Biochemist: The surface this nanobody covers on its target, a J domain-containing protein from unclassified Candidatus Omnitrophota, is mostly helical and rich in charged side chains.

The target is: MKFEDINRARKILGLGETATLEEIKNAYYNLVKKFHPDKCQDRSKKECEQKLKEINWAFEIIKDYIYSYRISFSQKAFQANFTDTDKIMREHMERFFNGWWADI

The starting nanobody is: QVQLQESGGGLVQPGGSLRLSCTASESISSLFTVGWYRQISGKERELVARIFVVISETDYSDSVKGRFTITRDNTKNTVYLQMNSLKRGDTAVYYCNALLLEADYYEDIWGQGTQVTVSS

Structure prediction before any mutation:
Amino acid sequence: MKFEDINRARKILGLGETATLEEIKNAYYNLVKKFHPDKCQDRSKKECEQKLKEINWAFEIIKDYIYSYRISFSQKAFQANFTDTDKIMREHMERFFNGWWADI
Amino acid sequence: QVQLQESGGGLVQPGGSLRLSCTASESISSLFTVGWYRQISGKERELVARIFVVISETDYSDSVKGRFTITRDNTKNTVYLQMNSLKRGDTAVYYCNALLLEADYYEDIWGQGTQVTVSS
Repeated sequence: MKFEDINRARKILGLGETATLEEIKNAYYNLVKKFHPDKCQDRSKKECEQKLKEINWAFEIIKDYIYSYRISFSQKAFQANFTDTDKIMREHMERFFNGWWADI
Repeated sequence: QVQLQESGGGLVQPGGSLRLSCTASESISSLFTVGWYRQISGKERELVARIFVVISETDYSDSVKGRFTITRDNTKNTVYLQMNSLKRGDTAVYYCNALLLEADYYEDIWGQGTQVTVSS
């Protein structure tokens, strides 16, 4: 697992240097829909097929990265990543996490 | 903006060889495709060869398969077209092309072209 692959994969998915799991899932889904061979309007069928291979490669790289990532449960890490506004968002993320693993 | 600089064109006899080079001003590893098109006089620009950068697959037109080879050197941001067994019908202006294709962003970038003339 190389950083250059992770960095290239996130750019292919249109992600910033940080992203929530929801953002990653949504980015992948939208790109797959856009470049699906049956929906490919502005490009040759071959270009869309090759772009979809690229998107799938990127998603697999990001999945491998996520599954290897050590999530901290310390109070310090929680406070560094969450504000009062983020507490509301965190509640929505917990609902989303329960579905995320099944869909990937 | 990515800029492309071509070199290596010229005059060669039938059956001869030339190598074209295209150097990008930025990393080619971020491109969707990079490659070569040509315009034969009186005809529309046509694909010669391209690389799909991330998946490292190549695409050749039928007219050049087996004679031309596209390669790249990411450390030099350079793409090469080795042209062997040249024919008079290969006479054209050859253009380097880079394609950026991200989410909703699409940008075609072209070099100024280099003349290849196959004549005895």

Structural biologist: These binders have never been made or assayed, so all structures and outcomes are predictions. Numbering runs sequentially along each chain, without an antibody scheme.

Biochemist: In CDR2, binder Val54 rests against target Ile12, Glu54 and Trp57. What does Val54Ile do?

Structural biologist: Predicted affinity falls. Isoleucine keeps those partners and adds target Arg8, so the contacts don't explain the loss.

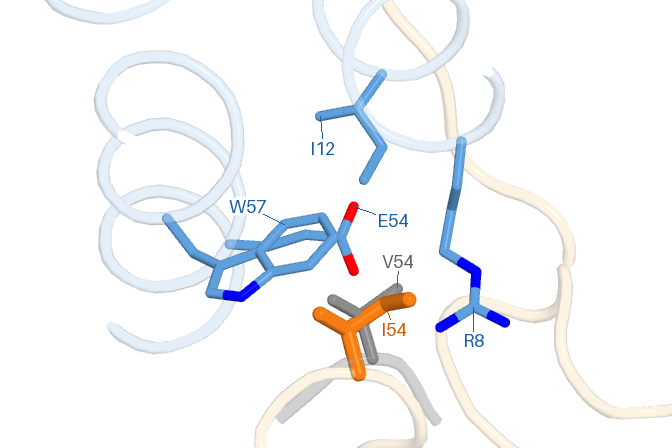
Val54Ile beside target Arg8, Ile12, Glu54 and Trp57, with the old side chain gray, the new orange and the target blue. The close-ups each come from a single predicted structure, whose polar contacts are dashed; a bond that most other predictions lack is treated as absent in the text.

Biochemist: Binder Arg50 forms a salt bridge with target Glu47, while Leu101 touches target Phe35 and Arg43 and makes a backbone hydrogen bond to Lys51. What about Arg50Thr with Leu101Ile?

Structural biologist: The pair is predicted to be very damaging, and no reliable binding arrangement emerges. Either the lost charge or the altered branching could be responsible.

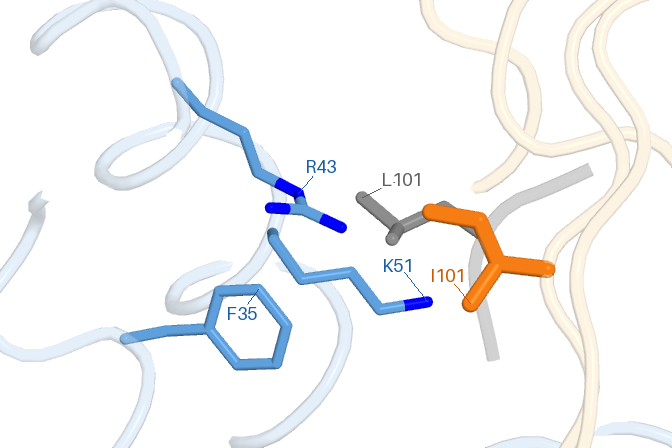
Leu101Ile overlaid on the earlier pose, with target Phe35, Arg43 and Lys51.

Biochemist: And Phe32Gly in CDR1, where the ring lies against target Glu47, Gln50 and Lys51?

Structural biologist: Predicted affinity falls sharply, and the binder's placement becomes uncertain. The ring probably covers the hydrocarbon stems of those polar residues, which glycine cannot do.

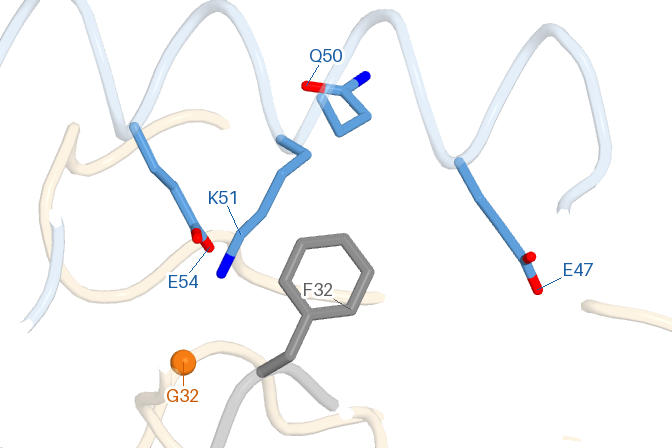
Phe32Gly with target Glu47, Gln50, Lys51 and Glu54.

Biochemist: Nearby, binder Ser30 hydrogen-bonds through its backbone to target Arg8. How does Ser30Asp fare?

Structural biologist: It is predicted to be tolerated, without gain, so the starting design remains the current lead. Aspartate only grazes target Arg8 and Lys11, apparently forming no useful charge pair.

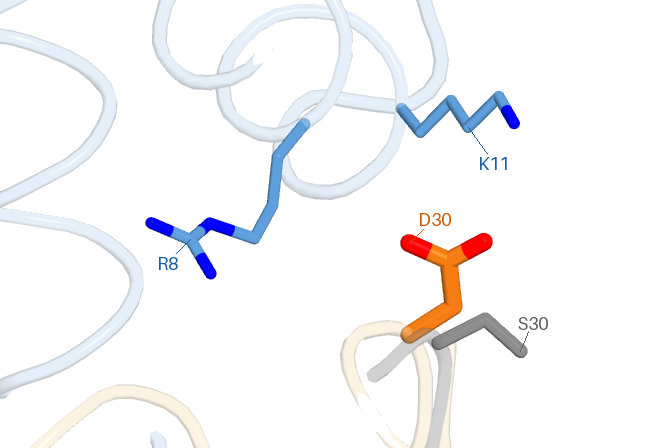
Ser30Asp near target Arg8 and Lys11.

Biochemist: In CDR3, Glu102 hardly reaches target Lys11 and Lys51. What happens with Glu102Asp?

Structural biologist: Predicted affinity rises, making this the current lead. Aspartate forms salt bridges with target Arg8 and Lys51. The shorter chain seems to place its charge better here, despite the nearby negative target Glu54.

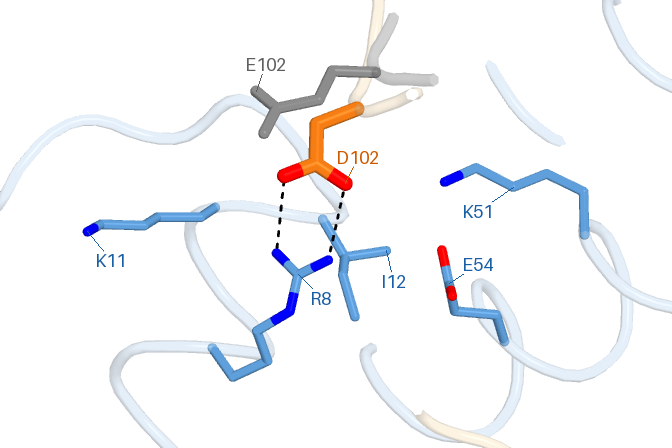
Glu102Asp among target Arg8, Lys11, Ile12, Lys51 and Glu54.

Biochemist: Binder Leu101 now leans on target Phe35, Arg43 and Lys51. What of Leu101Thr?

Structural biologist: That substitution is predicted to be damaging. Threonine touches and hydrogen-bonds to Lys51 but loses the other two, and both salt bridges from binder Asp102 disappear. The site probably needs more hydrophobic bulk.

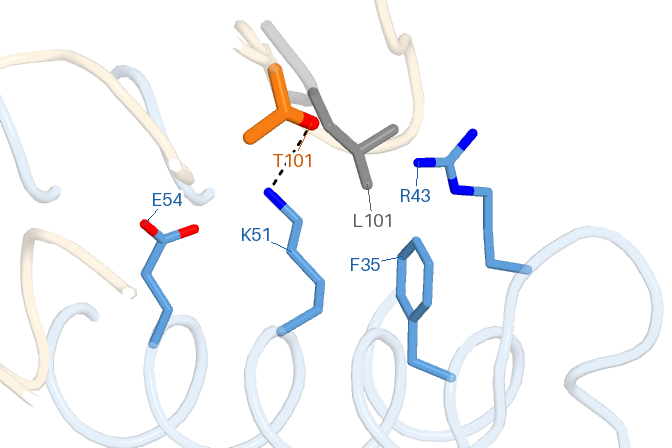
Leu101Thr with target Phe35, Arg43, Lys51 and Glu54.

Biochemist: How about Val54Phe, at the valine touching target Ile12, Glu54 and Trp57?

Structural biologist: Predicted affinity falls steeply, with no dependable model of the complex. Taken with isoleucine, this suggests limited room.

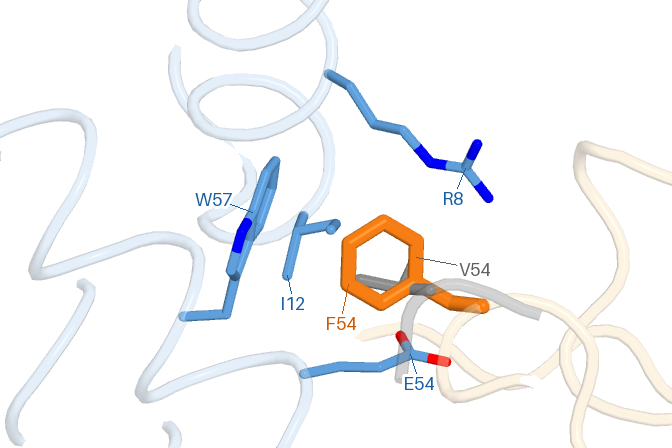
Val54Phe beside target Arg8, Ile12, Glu54 and Trp57.

Biochemist: Tyr106 in CDR3 sits against target Arg43. What does Tyr106Gly do?

Structural biologist: It is predicted to be very damaging. Glycine scarcely meets Arg43, and contacts shift in all three binder loops. The ring may both cover the arginine and steady CDR3.

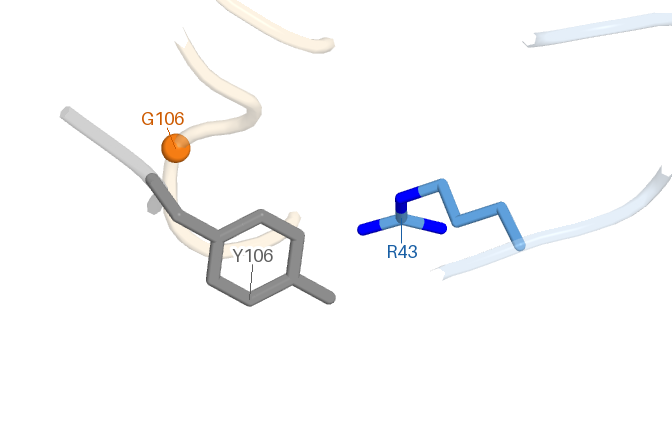
Tyr106Gly next to target Arg43.

Biochemist: Suppose Ser30Lys, Phe32Leu, Arg50Tyr and Tyr106Phe come together. On the target, the serine contacts Arg8, the phenylalanine Glu47, Gln50 and Lys51, the arginine Glu47, and the tyrosine Arg43.

Structural biologist: Predicted affinity falls a long way, and the binder cannot be placed reliably. Losing the Glu47 salt bridge may contribute, but no substitution is isolated.

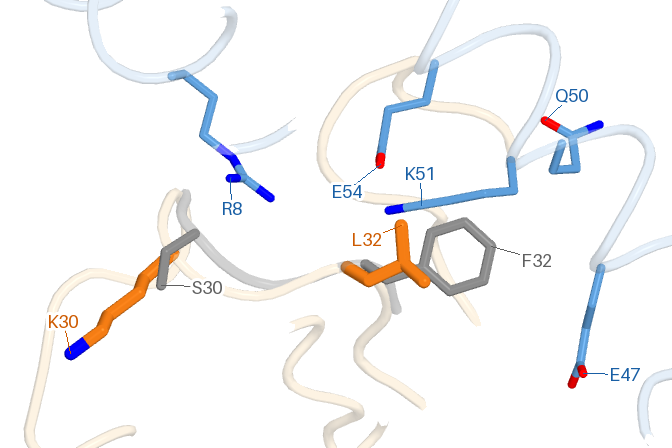
Phe32Leu and Ser30Lys overlaid on the earlier pose, with target Arg8, Glu47, Gln50, Lys51 and Glu54.

Biochemist: With binder Asp102 in place, Val54 still touches target Ile12, Glu54 and Trp57. How does Val54Ile fare here?

Structural biologist: It is again predicted to be damaging. Isoleucine trades target Ile12 for Arg8, and binder Phe32 loses target Glu47. The extra carbon may nudge the loops out of position.

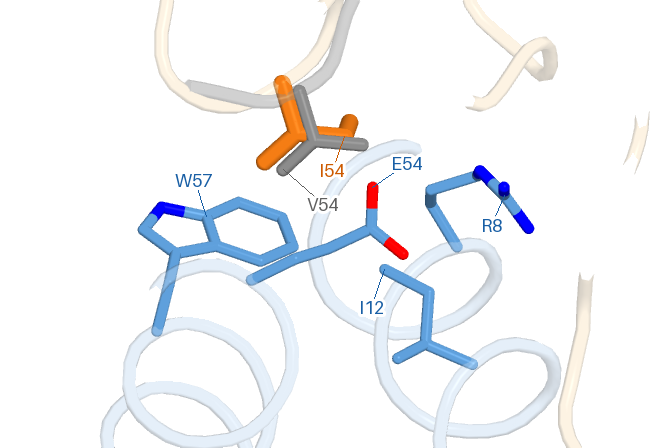
Val54Ile with target Arg8, Ile12, Glu54 and Trp57.

Biochemist: Asp59 in CDR2 forms a salt bridge with target Lys46, and binder Leu101 contacts target Phe35, Arg43 and Lys51. What about Asp59Gln with Leu101Trp?

Structural biologist: This design is predicted to be advantageous and becomes the current lead. Tryptophan keeps leucine's partners, while glutamine only brushes Lys46. Binder Ala103 swaps its hydrogen bond to target Lys34 for one to the Ile12 backbone, and binder Asp102 loses its Lys51 bridge. The broad indole may fill the site better, though the two effects aren't separated.

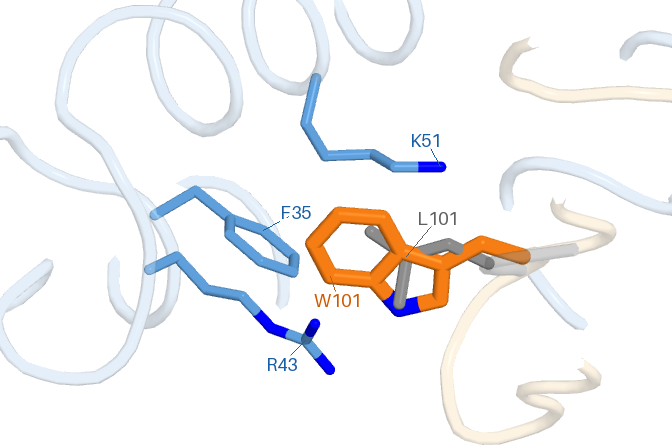
Leu101Trp among target Phe35, Arg43 and Lys51.

Biochemist: In CDR2, Phe52 lies on target Lys46 and Gln50, and Val54 now on target Glu54 and Trp57. What follows from Phe52Tyr with Val54Gly?

Structural biologist: Predicted affinity falls sharply. Tyrosine keeps both partners, whereas glycine loses Trp57 and nearly leaves Glu54. That makes the missing valine the likelier cause.

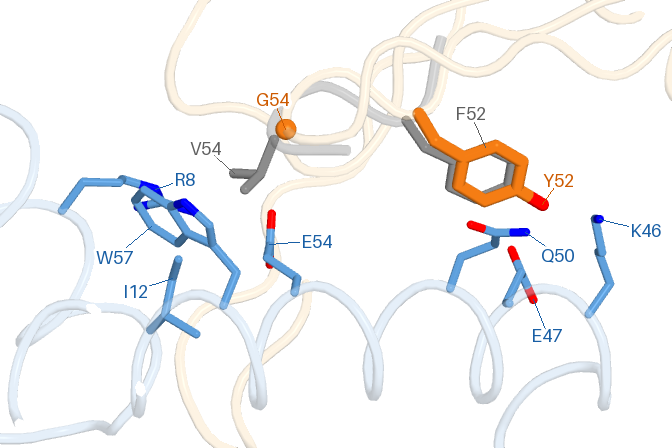
Phe52Tyr and Val54Gly with target residues including Lys46, Gln50, Glu54 and Trp57.

Biochemist: Binder Asp102 pairs with target Arg8 and touches Lys11 and Ile12, while Tyr106 now hydrogen-bonds to target Arg43. And Asp102Glu with Tyr106Phe?

Structural biologist: Together they are predicted to be very damaging. Glutamate keeps only Lys11, and phenylalanine touches Arg43 without the hydrogen bond. Either lost polar contact could matter.

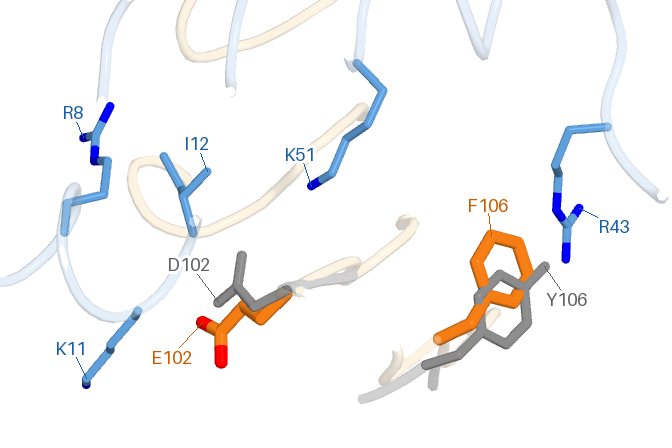
Asp102Glu and Tyr106Phe with target Arg8, Lys11, Ile12, Arg43 and Lys51.

Biochemist: What about Thr33Ser, Gln59Asp, Asp102Glu and Tyr105Ser? Thr33 in CDR1 and Tyr105 in CDR3 lack steady target contacts, Gln59 grazes target Lys46, and Asp102 has the partners just described.

Structural biologist: Predicted affinity rises, and all four enter the current lead. Neither serine gains a steady contact, Asp59 only grazes Lys46, and Glu102 keeps just Lys11. Elsewhere, binder Leu31 and Tyr106 gain hydrogen bonds to target Arg8 and Asp42, respectively, and binder Asp104 meets target Phe35. The loops may settle differently, with no single substitution earning the credit. Glu102 appearing here also casts suspicion on Tyr106Phe in the previous design.

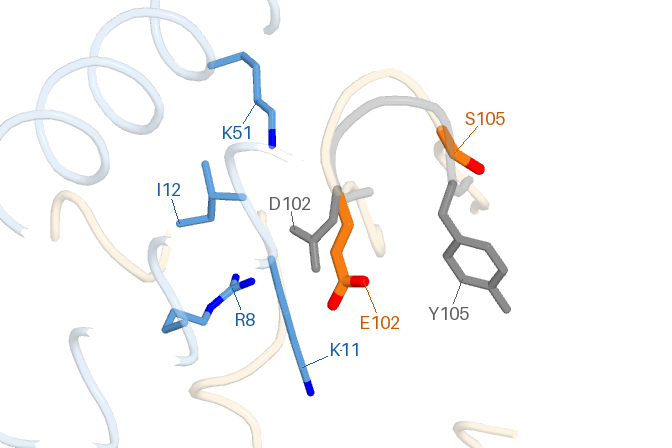
Asp102Glu and Tyr105Ser with target Arg8, Lys11, Ile12 and Lys51.

Biochemist: The backbone of Ser29 in CDR1 hydrogen-bonds to target Arg8. What does Ser29Arg do?

Structural biologist: Predicted affinity is about level, so the current lead stays. Arginine keeps that bond and adds a salt bridge to target Glu4, perhaps too exposed to water to pay off.

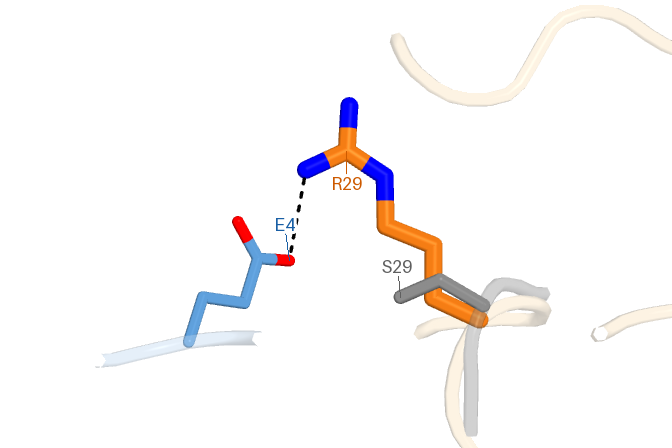
Ser29Arg near target Glu4.

Biochemist: Binder Phe52 touches target Lys46 and Gln50, while Glu57, also in CDR2, hydrogen-bonds to Gln50 and pairs with target Lys53. How do Phe52Ile and Glu57Pro fare?

Structural biologist: The combination is predicted to be damaging. Isoleucine keeps only Gln50, which proline hardly reaches. New contacts, including a bridge from binder Asp59 to Lys46, apparently cannot replace the ring and carboxylate.

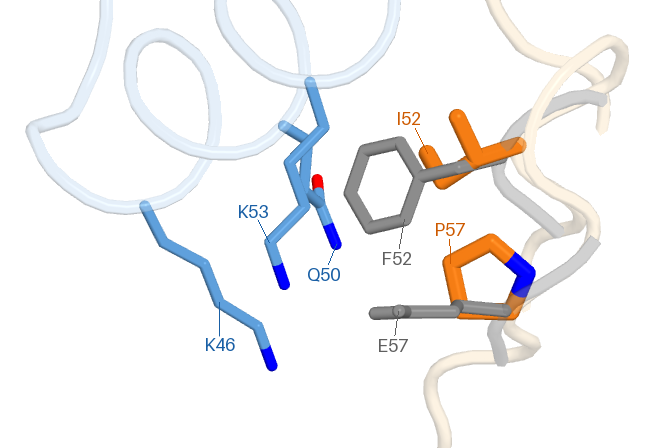
Phe52Ile and Glu57Pro with target Lys46, Gln50 and Lys53.

Biochemist: Consider Phe52Ser, Ile55Tyr, Leu99Tyr and Asp104Tyr, across CDR2 and CDR3. On the target, the phenylalanine touches Lys46 and Gln50, the isoleucine Lys53 and Glu54, the leucine Arg43, and the aspartate Lys34 and Phe35.

Structural biologist: Predicted affinity falls steeply, leaving no trustworthy arrangement. Losing a ring and the Lys34 salt bridge could hurt, as could crowding by three tyrosines.

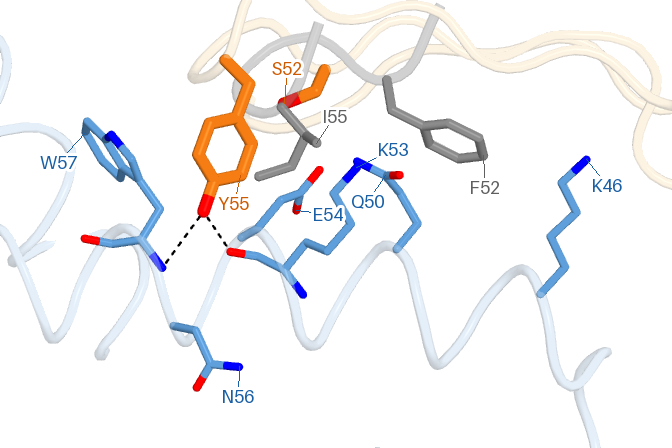
Ile55Tyr and Phe52Ser with target Lys46, Gln50, Lys53, Glu54, Asn56 and Trp57.

Biochemist: Binder Ser30 bonds to target Arg8, and Phe32 now covers target Gln50, Lys51 and Glu54. What about Ser30Tyr with Phe32Thr?

Structural biologist: This design is predicted to be damaging. Tyrosine merely skims target Asn7, Arg8 and Lys11, as threonine does Lys51 and Glu54. Lost ring packing is a plausible cause, echoing Phe32Gly.

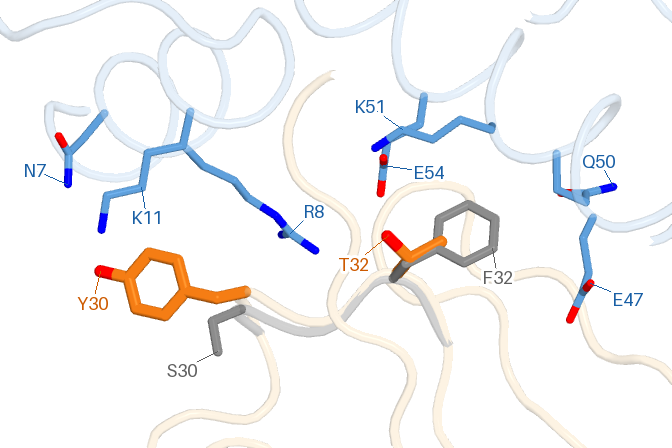
Phe32Thr and Ser30Tyr with target residues including Arg8, Gln50, Lys51 and Glu54.

Biochemist: Which design is best overall?

Structural biologist: The current lead, with predicted affinity far above the start and a confidently modelled interface. It carries Thr33Ser, Leu101Trp and Tyr105Ser, positions 59 and 102 having reverted.

Its sequence is: QVQLQESGGGLVQPGGSLRLSCTASESISSLFSVGWYRQISGKERELVARIFVVISETDYSDSVKGRFTITRDNTKNTVYLQMNSLKRGDTAVYYCNALLWEADSYEDIWGQGTQVTVSS

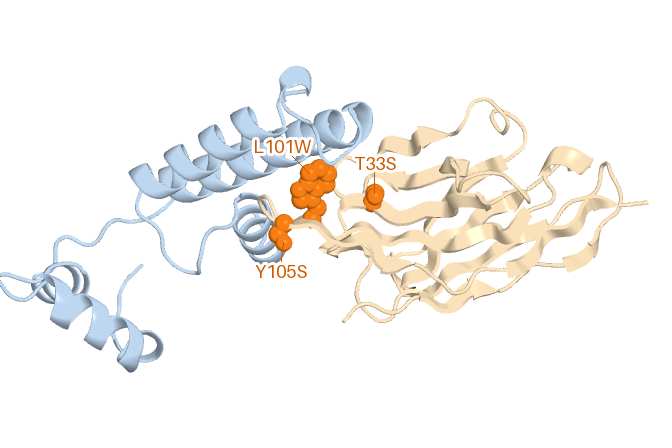
The final complex, with the target pale blue, the binder pale orange and side chains differing from the start as orange spheres.

Biochemist: So what does this target want from a binder?

Structural biologist: The predictions favor aromatic rings laid against its long polar side chains: binder Phe32, Phe52, Trp101 and Tyr106, probably including the tyrosine's hydroxyl. Binder position 54 suits the compact valine. Around these, binder Arg50, Glu57, Asp104 and Asp108 pair with target Glu47, Lys53, Lys34 and Arg43, respectively, though none is assessed alone, and the CDR1 backbone holds target Arg8.

They argue against enlarging Val54, removing the rings or putting a small polar residue at binder position 101, and they show no benefit from adding charge at binder position 29 or 30.